# Changing a minibinder against nicotinate dehydrogenase subunit A

The target is bacterial nicotinate dehydrogenase subunit A.

Target sequence: MPQITFNVNNNPVSIDAENDDELLYLLRDRLGITGPKYGCGVGVCGACTIFKDGELVRPCIVPMEEVEGASLTTIEGLAVDDILHPVQEAWINEDVAQCGFCQAGQILTAVKLLESNPNPNEDDIDEAMSDNICRCGTYHRIRKAIKHAAALIQQTT

Starting binder sequence: PSRMERYRMMMREAFRELRDTGSREAMREVRRHTREILKDVKGSPVERREAMRMLQELHIQYMGPP

Structure prediction before any mutation:
Amino acid sequence: MPQITFNVNNNPVSIDAENDDELLYLLRDRLGITGPKYGCGVGVCGACTIFKDGELVRPCIVPMEEVEGASLTTIEGLAVDDILHPVQEAWINEDVAQCGFCQAGQILTAVKLLESNPNPNEDDIDEAMSDNICRCGTYHRIRKAIKHAAALIQQTT
Amino acid sequence: PSRMERYRMMMREAFRELRDTGSREAMREVRRHTREILKDVKGSPVERREAMRMLQELHIQYMGPP
């Protein structure tokens, strides 16, 4: 069983895992990082979404052999010194969550969108967010929160 | 057949096997194929959207709504 070394939310981790173990299992069950949620388990719903080396990935389909040396950011690592990311602040201000199950993945996807498109229109938002499924149907609040977050980011730059 | 048609044929077989057996091996194959498809289309937002829609449709057909 190989030892795999990587970073999670700027914390170095070294752990024994099989090469084909799924990253989501390691995050949730071995490391106790439960913000990424187990949804469909096959990569189609987005509830588990995290950043891996600055890119969105779905760790339910990411094998541990691809994780060596990576820098992972989960929803738990988005705030810095208890200062929320503007996207998180907007989510709270718009009261987006119902059950909350999909929201970690939605938030990280919105962060990625706003990094490349700081003033998205509704079509831009719908396209970027279309692969994230919300069983509670919070989609209109999500759109409002993303526009709110974009405005907050612009106020601080 | 197109690349997307080949993906659909392969994924249909993998999802059917998962539905029929419920085995860890069948689940690993679905995950492996999904990962490979998403890597193949990474540079094309249009193809990525199409692949995700295909995967969602097959999930509904064999496993129910995600």

All structures and outcomes described here are a model's predictions, and none has been checked by experiment.

## R48F

Q: Binder R48, in helix 3, forms a salt bridge with target D131 but lies near the like-charged target R58. If the binder carried R48F, would its predicted binding get stronger?

A: No, it would weaken, and the model cannot place the variant confidently. Phenylalanine removes the repulsion but also the salt bridge, which probably matters more.

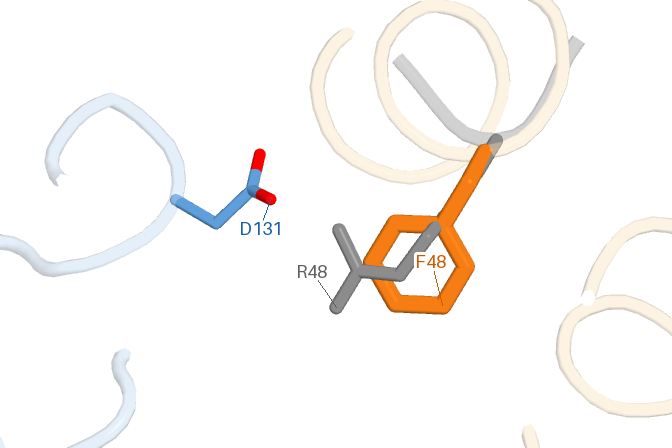
R48F beside target D131, with the old side chain in gray, the new one in orange and target residues in blue. Throughout, dashed lines are the polar contacts of just the one model drawn; some don't hold up in repeat predictions, and the text doesn't count them.

## T34L

Q: Binder T34, in helix 2, rests against target I61. Is predicted binding diminished in the T34L variant?

A: Yes, diminished, with no dependable pose. Leucine seems a natural partner for isoleucine, but it reaches farther than threonine and may not fit here.

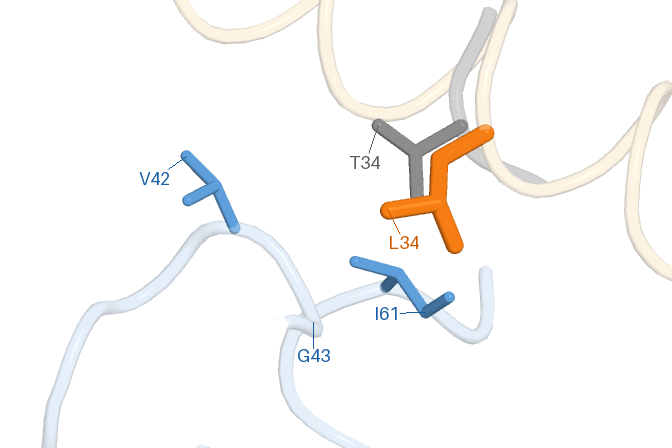
T34L with target V42, G43 and I61.

## R48V

Q: R48V puts a small hydrophobic residue in place of the binder arginine that pairs with target D131. I only have budget for variants predicted to improve binding. Does it qualify?

A: It doesn't; predicted binding goes down and the placement is uncertain. With both a large and a small nonpolar replacement losing ground, the positive charge looks useful.

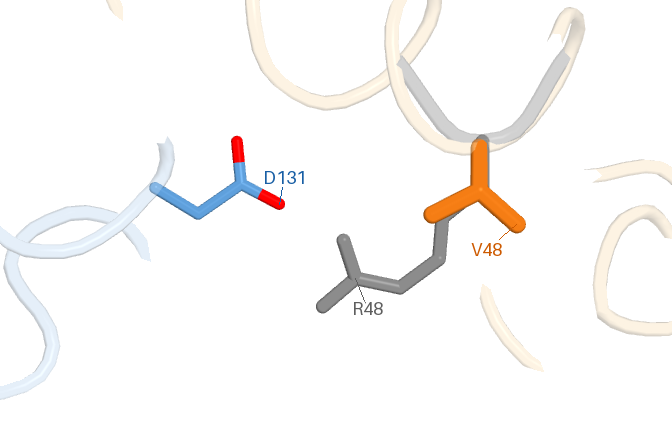
R48V overlaid on the earlier pose, near target D131.

## R31W/R49L

Q: Binder R31, in helix 2, lies against target E22 and I61, forms a salt bridge with E22, and hydrogen-bonds to target Y38 and the G41 backbone. Binder R49, in helix 3, grazes target E127 and S130. Does R31W/R49L reduce predicted binding?

A: Yes, sharply, and no reliable complex emerges. Tryptophan cannot reproduce arginine's charged network of bonds, a likely cause, although R49L may contribute.

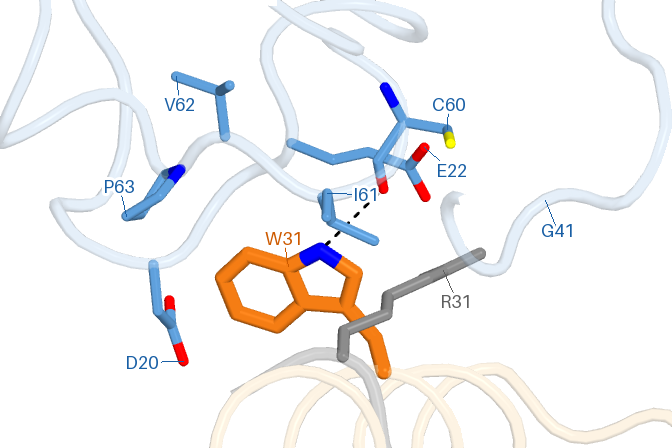
R31W with target D20, E22, G41 and C60 through P63.

## R31F/L38M

Q: This candidate replaces binder R31, the partner of target E22, Y38 and G41, along with binder L38, which brushes target I61 from helix 2. What does R31F/L38M do to predicted binding?

A: It impairs it severely, leaving the pose in doubt. Phenylalanine offers neither charge nor side-chain hydrogen bonds. Losing R31 is the common thread with the previous candidate, though neither isolates it.

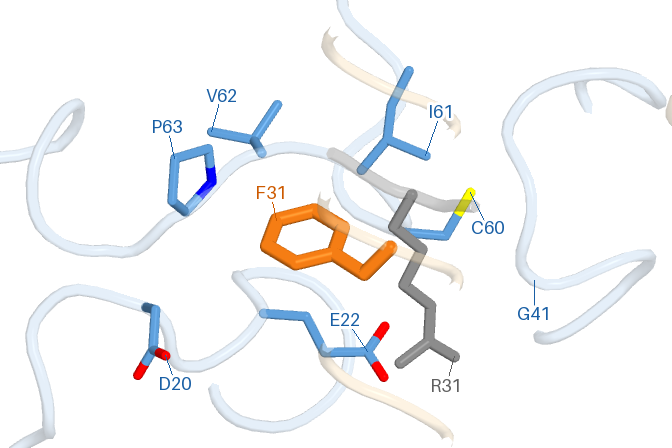
R31F with target D20, E22, G41 and C60 through P63.

## R28F/Q56E

Q: Binder R28, in helix 2, lightly touches target D20 and E22, while binder Q56, in helix 3, hydrogen-bonds to the target V44 backbone. With R28F/Q56E, would predicted binding get stronger?

A: No, it would weaken greatly, and the model finds no convincing arrangement. The pair removes a positive charge near acidic target residues and adds a negative one near target D131. Either could be costly.

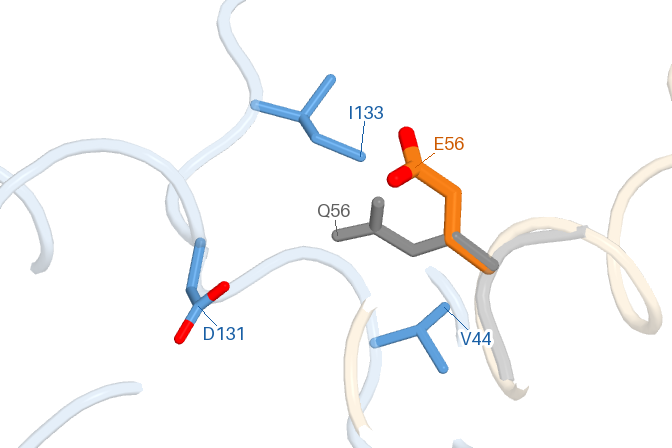
Q56E overlaid on the earlier pose, with target V44, D131 and I133.

## V30A/P65H

Q: Binder V30, in helix 2, packs against target V42, and binder P65, in the terminal loop, skims target R135. Is predicted binding diminished in the V30A/P65H variant?

A: No; it is enhanced, and this becomes the best design so far. A30 only grazes target V42, and H65 lightly meets target I133 and R135. Binder R31 now packs against V42 as binder M27 eases away, while binder T34 gains a hydrogen bond to the V42 backbone and contact with target G43. The smaller alanine may let helix 2 settle differently, but the two changes are not tested separately.

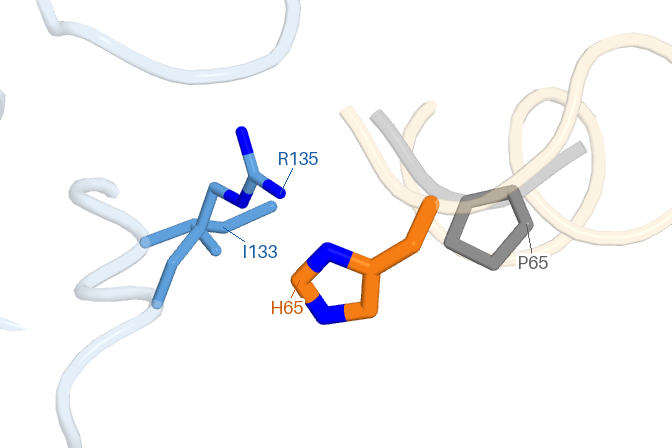
P65H with target I133 and R135.

## R31Y/R35I

Q: Binder R31 holds its polar network around target E22. Binder R35, a helical turn along, lies against target I61 and P63, bonds to the I61 backbone and pairs with target E66. Does R31Y/R35I qualify for a budget limited to predicted improvements?

A: It doesn't; predicted binding falls steeply, with no trustworthy pose. Both salt bridges become impossible, and tyrosine's hydroxyl is probably a poor substitute for arginine's several hydrogen-bond donors.

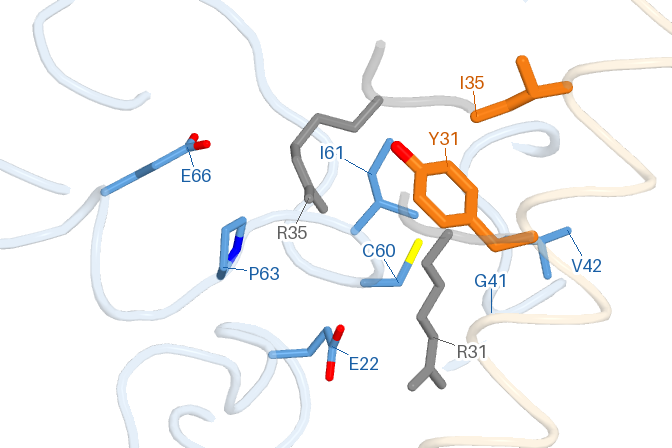
R31Y/R35I with target E22, G41, V42, C60, I61, P63 and E66.

## L18N/K39Y

Q: Binder L18, in helix 1, just reaches target V42, and binder K39, in helix 2, forms a salt bridge with target E66. Does L18N/K39Y reduce predicted binding?

A: Yes, by a lot, and the binder's position becomes uncertain. Tyrosine gives up the charge pair, while asparagine might unsettle the helix bundle. Their shares cannot be separated.

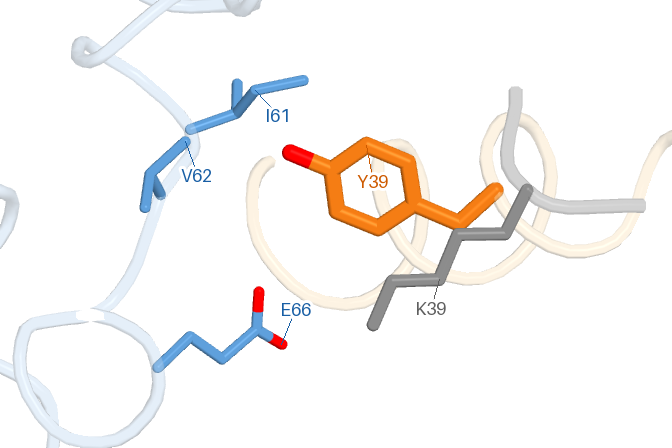
K39Y overlaid on the earlier pose, with target I61, V62 and E66.

## A30S/R35K

Q: Binder A30 grazes target V42, and binder R35 engages target I61, P63 and E66. What does A30S/R35K do to predicted binding?

A: It impairs it. S30 still grazes V42, and K35 keeps P63 and the E66 salt bridge but loses both packing and hydrogen bonding to I61. Binder T34 also leaves I61, and binder K39 loses its salt bridge. Looser contact along helix 2 may outweigh the hydrogen bonds that binder Q56 gains to the target backbone.

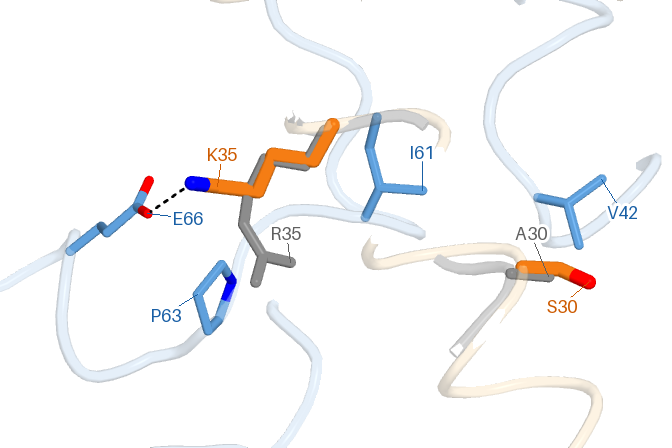
A30S/R35K with target V42, I61, P63 and E66.

## T34K

Q: Binder T34 hydrogen-bonds to the target V42 backbone and sits against target G43 and I61. If the binder carried T34K, would its predicted binding get stronger?

A: No, it would be much weaker, with no well-defined pose. As with leucine, length is a plausible problem, and lysine also brings a charge into a tight, largely nonpolar spot.

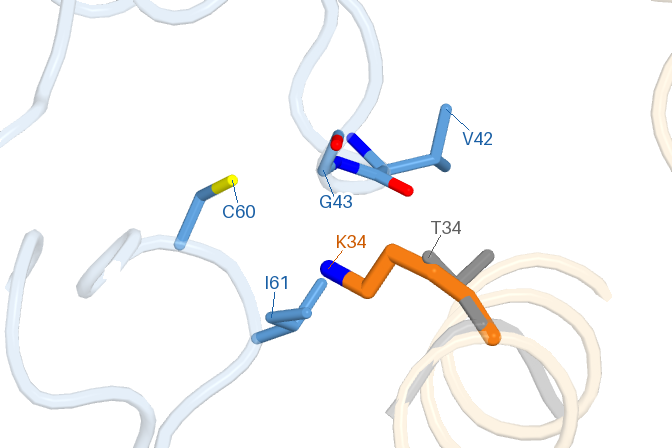
T34K overlaid on the earlier pose, with target V42, G43, C60 and I61.

## A30G/H59N

Q: Binder A30 lies at the edge of target V42, and binder H59, in helix 3, covers target C40 and V44. Is predicted binding diminished in the A30G/H59N variant?

A: Yes, greatly, and the model cannot settle on a placement. Glycine tends to destabilize helices, and asparagine lacks a ring to lay against the target. Either or both may be responsible.

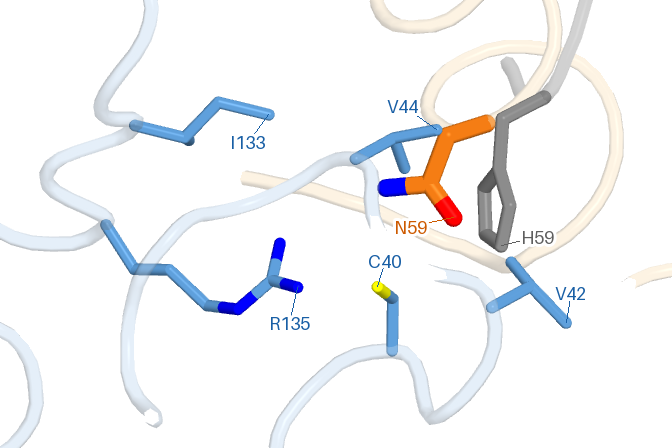
H59N with target C40, V42, V44, I133 and R135.

## F15P/K39L

Q: Binder F15, in helix 1, presses on target V42, and binder K39 pairs with target E66. I can only afford predicted improvements. Does F15P/K39L qualify?

A: It doesn't; predicted binding drops heavily and the pose is unreliable. Proline removes an aromatic contact and probably distorts helix 1, while leucine cannot form the salt bridge.

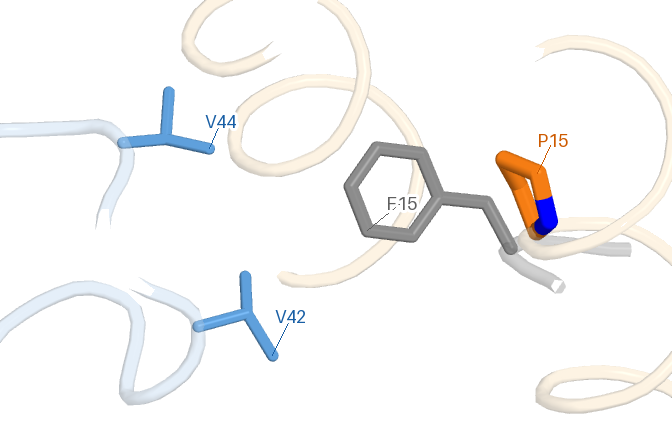
F15P overlaid on the earlier pose, with target V42 and V44.

## L55Y

Q: Binder L55, in helix 3, makes only slight contact with target V44. Does L55Y reduce predicted binding?

A: Yes, drastically, with no credible pose. A light contact need not mean spare room: the rigid tyrosine ring may crowd the target loop or the binder's own helices.

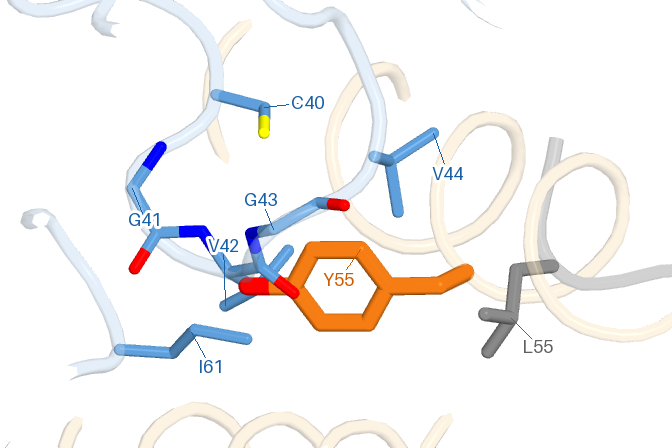
L55Y overlaid on the earlier pose, with target C40 through V44 and I61.

## M27T/H59P

Q: Binder M27, in helix 2, brushes target Y38, G41 and V42, while binder H59 lies on target C40 and V44. What does M27T/H59P do to predicted binding?

A: It impairs it. Neither new residue keeps a consistent contact, and the binder shifts. Binder L55 and I60 move onto target V44, but binder R35 loses its salt bridge and binder P66 leaves target I133. Losing the ring and putting proline in a helix could explain this, though M27T may share the blame.

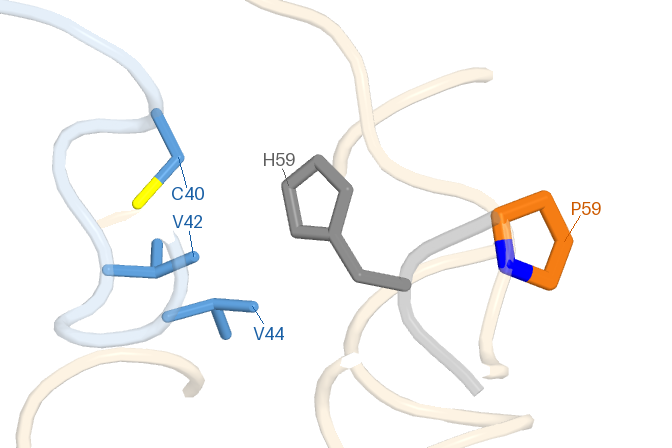
H59P with target C40, V42 and V44.

## H59Y

Q: This candidate changes only binder H59, whose ring meets target C40 and V44. With H59Y, would predicted binding get stronger?

A: Yes, it would, and H59Y joins V30A/P65H in the best design so far. Tyrosine keeps both partners and also reaches target V42. Binder A30 packs against V42, and binder Q56 hydrogen-bonds to the backbone of target V44 and D131, although binder T34 loses some packing. The larger ring probably covers this hydrophobic loop more fully.

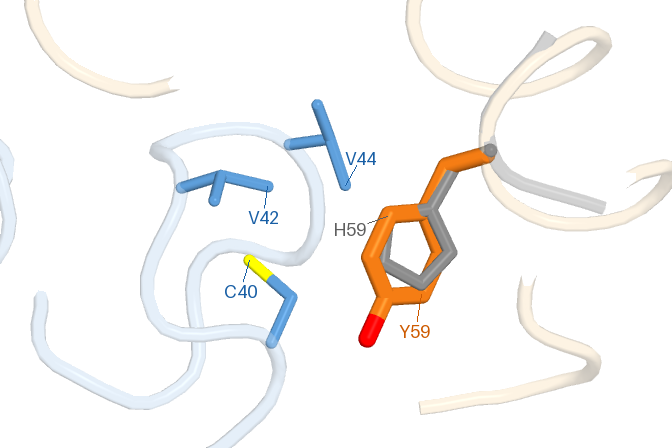
H59Y with target C40, V42 and V44.

## T34V/L55M

Q: Binder T34 hydrogen-bonds to the target V42 backbone, and binder L55 skims target V44. Is predicted binding diminished in the T34V/L55M variant?

A: No; it is enhanced, and both changes enter the best design so far. V34 gives up the hydrogen bond and lightly touches target V42 and I61, while M55 still only skims V44. Binder Y59 gains a hydrogen bond to the target C40 backbone, and binder M52 and H65 pack against target V44 and R135 respectively, though binder A30 and R35 lose contacts. Valine's threonine-like size and methionine's flexibility may permit a better overall fit, but neither earns the credit alone.

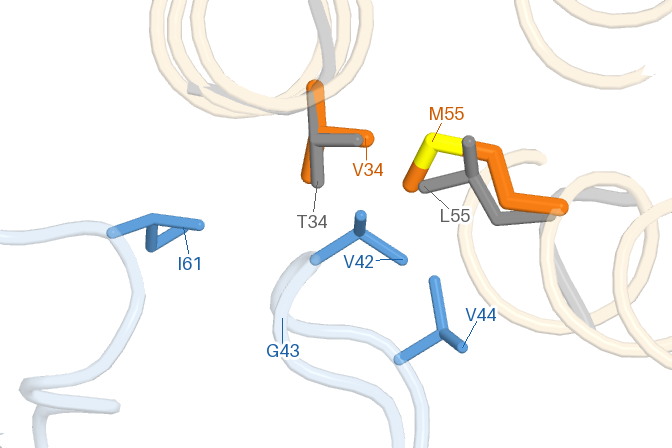
T34V/L55M with target V42, G43, V44 and I61.

## R35M/Q56M

Q: Binder R35 now rests on target I61. Binder Q56 packs against target V44 and I133 and hydrogen-bonds to the backbone of V44 and D131. On a budget reserved for predicted improvements, does R35M/Q56M qualify?

A: It doesn't; predicted binding goes far down. M35 keeps the I61 contact, and M56 packs against V44, D131 and I133, but the hydrogen bonds are gone. Leaving those backbone groups without partners is a likely cost, and losing the charge of binder R35 may add to it.

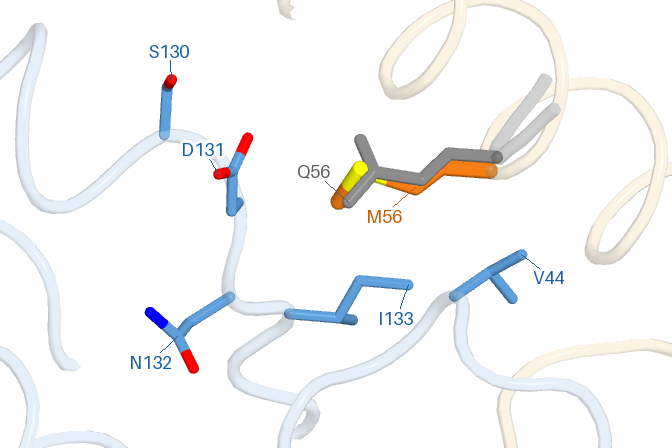
Q56M with target V44 and S130 through I133.

## V34P/L38Y

Q: Binder V34 lightly touches target V42 and I61, and binder L38 also brushes I61. Does V34P/L38Y reduce predicted binding?

A: Yes, substantially. P34 only grazes V42, while the new binder Y38 packs against I61 and hydrogen-bonds to the target G43 backbone. Binder K39 regains its salt bridge, but binder R31 loses its bond to target Y38 and binder M52 its packing on target V44. The contacts alone do not explain so large a drop; proline may strain helix 2.

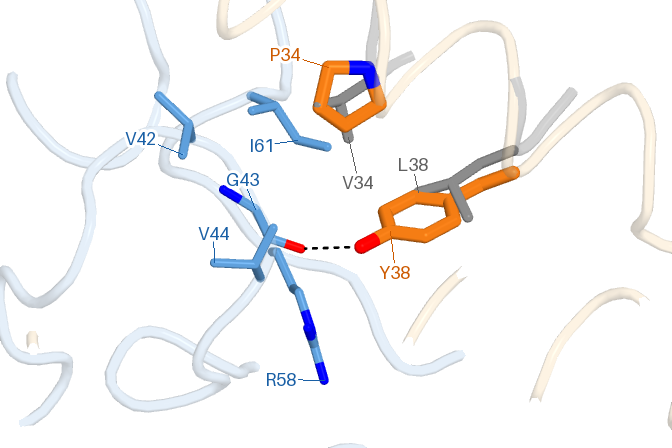
V34P/L38Y with target V42, G43, V44, R58 and I61.

## What this target wants from a binder

The best design overall carries V30A/T34V/L55M/H59Y/P65H. It is predicted to bind far better than the starting design, with a confidently modelled interface.

Final binder sequence: PSRMERYRMMMREAFRELRDTGSREAMREARRHVREILKDVKGSPVERREAMRMMQELYIQYMGHP

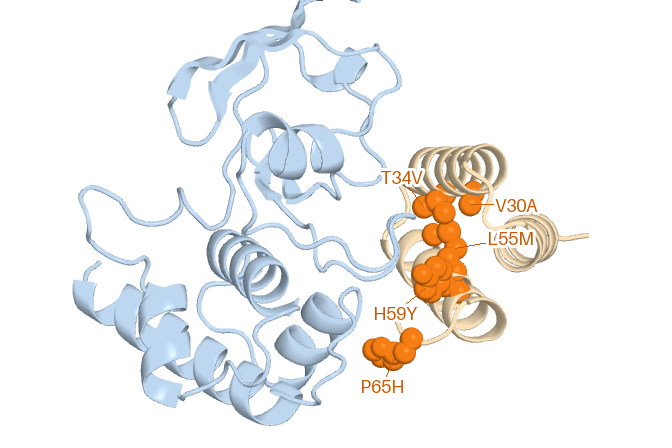
The final complex, with the target in pale blue, the binder in pale orange and side chains that differ from the start as orange spheres.

The predictions favor hydrophobic cover for the target loop from C40 to C45. Binder F15 meets target V42, binder M52 meets target V44, and binder Y59 spans both while bonding to the C40 backbone. Tyrosine at 59 is the only gain traced to a single change. At the binder's tail, H65 lies against target I133 and R135, and P66 against target C40, C45 and I133.

Around this patch, the predictions favor specific polar partners. Binder R31 pairs with target E22 and hydrogen-bonds to target Y38 and the backbone of G41 and C60. Binder R28, R48 and R49 pair with target D20, D131 and E127 respectively, and binder R35 rests on target I61. Glutamine at binder position 56 supplies hydrogen bonds to the backbone of target V44 and D131.

Where room appears limited, the favored binder residues are compact or flexible: alanine at 30, valine at 34 and methionine at 55. The predictions argue against long side chains at 34, tyrosine at 55 and nonpolar residues at 48. They also disfavor aromatics at 31, replacing R35, K39 or Q56, and proline or glycine within the helices, although that evidence comes from paired changes.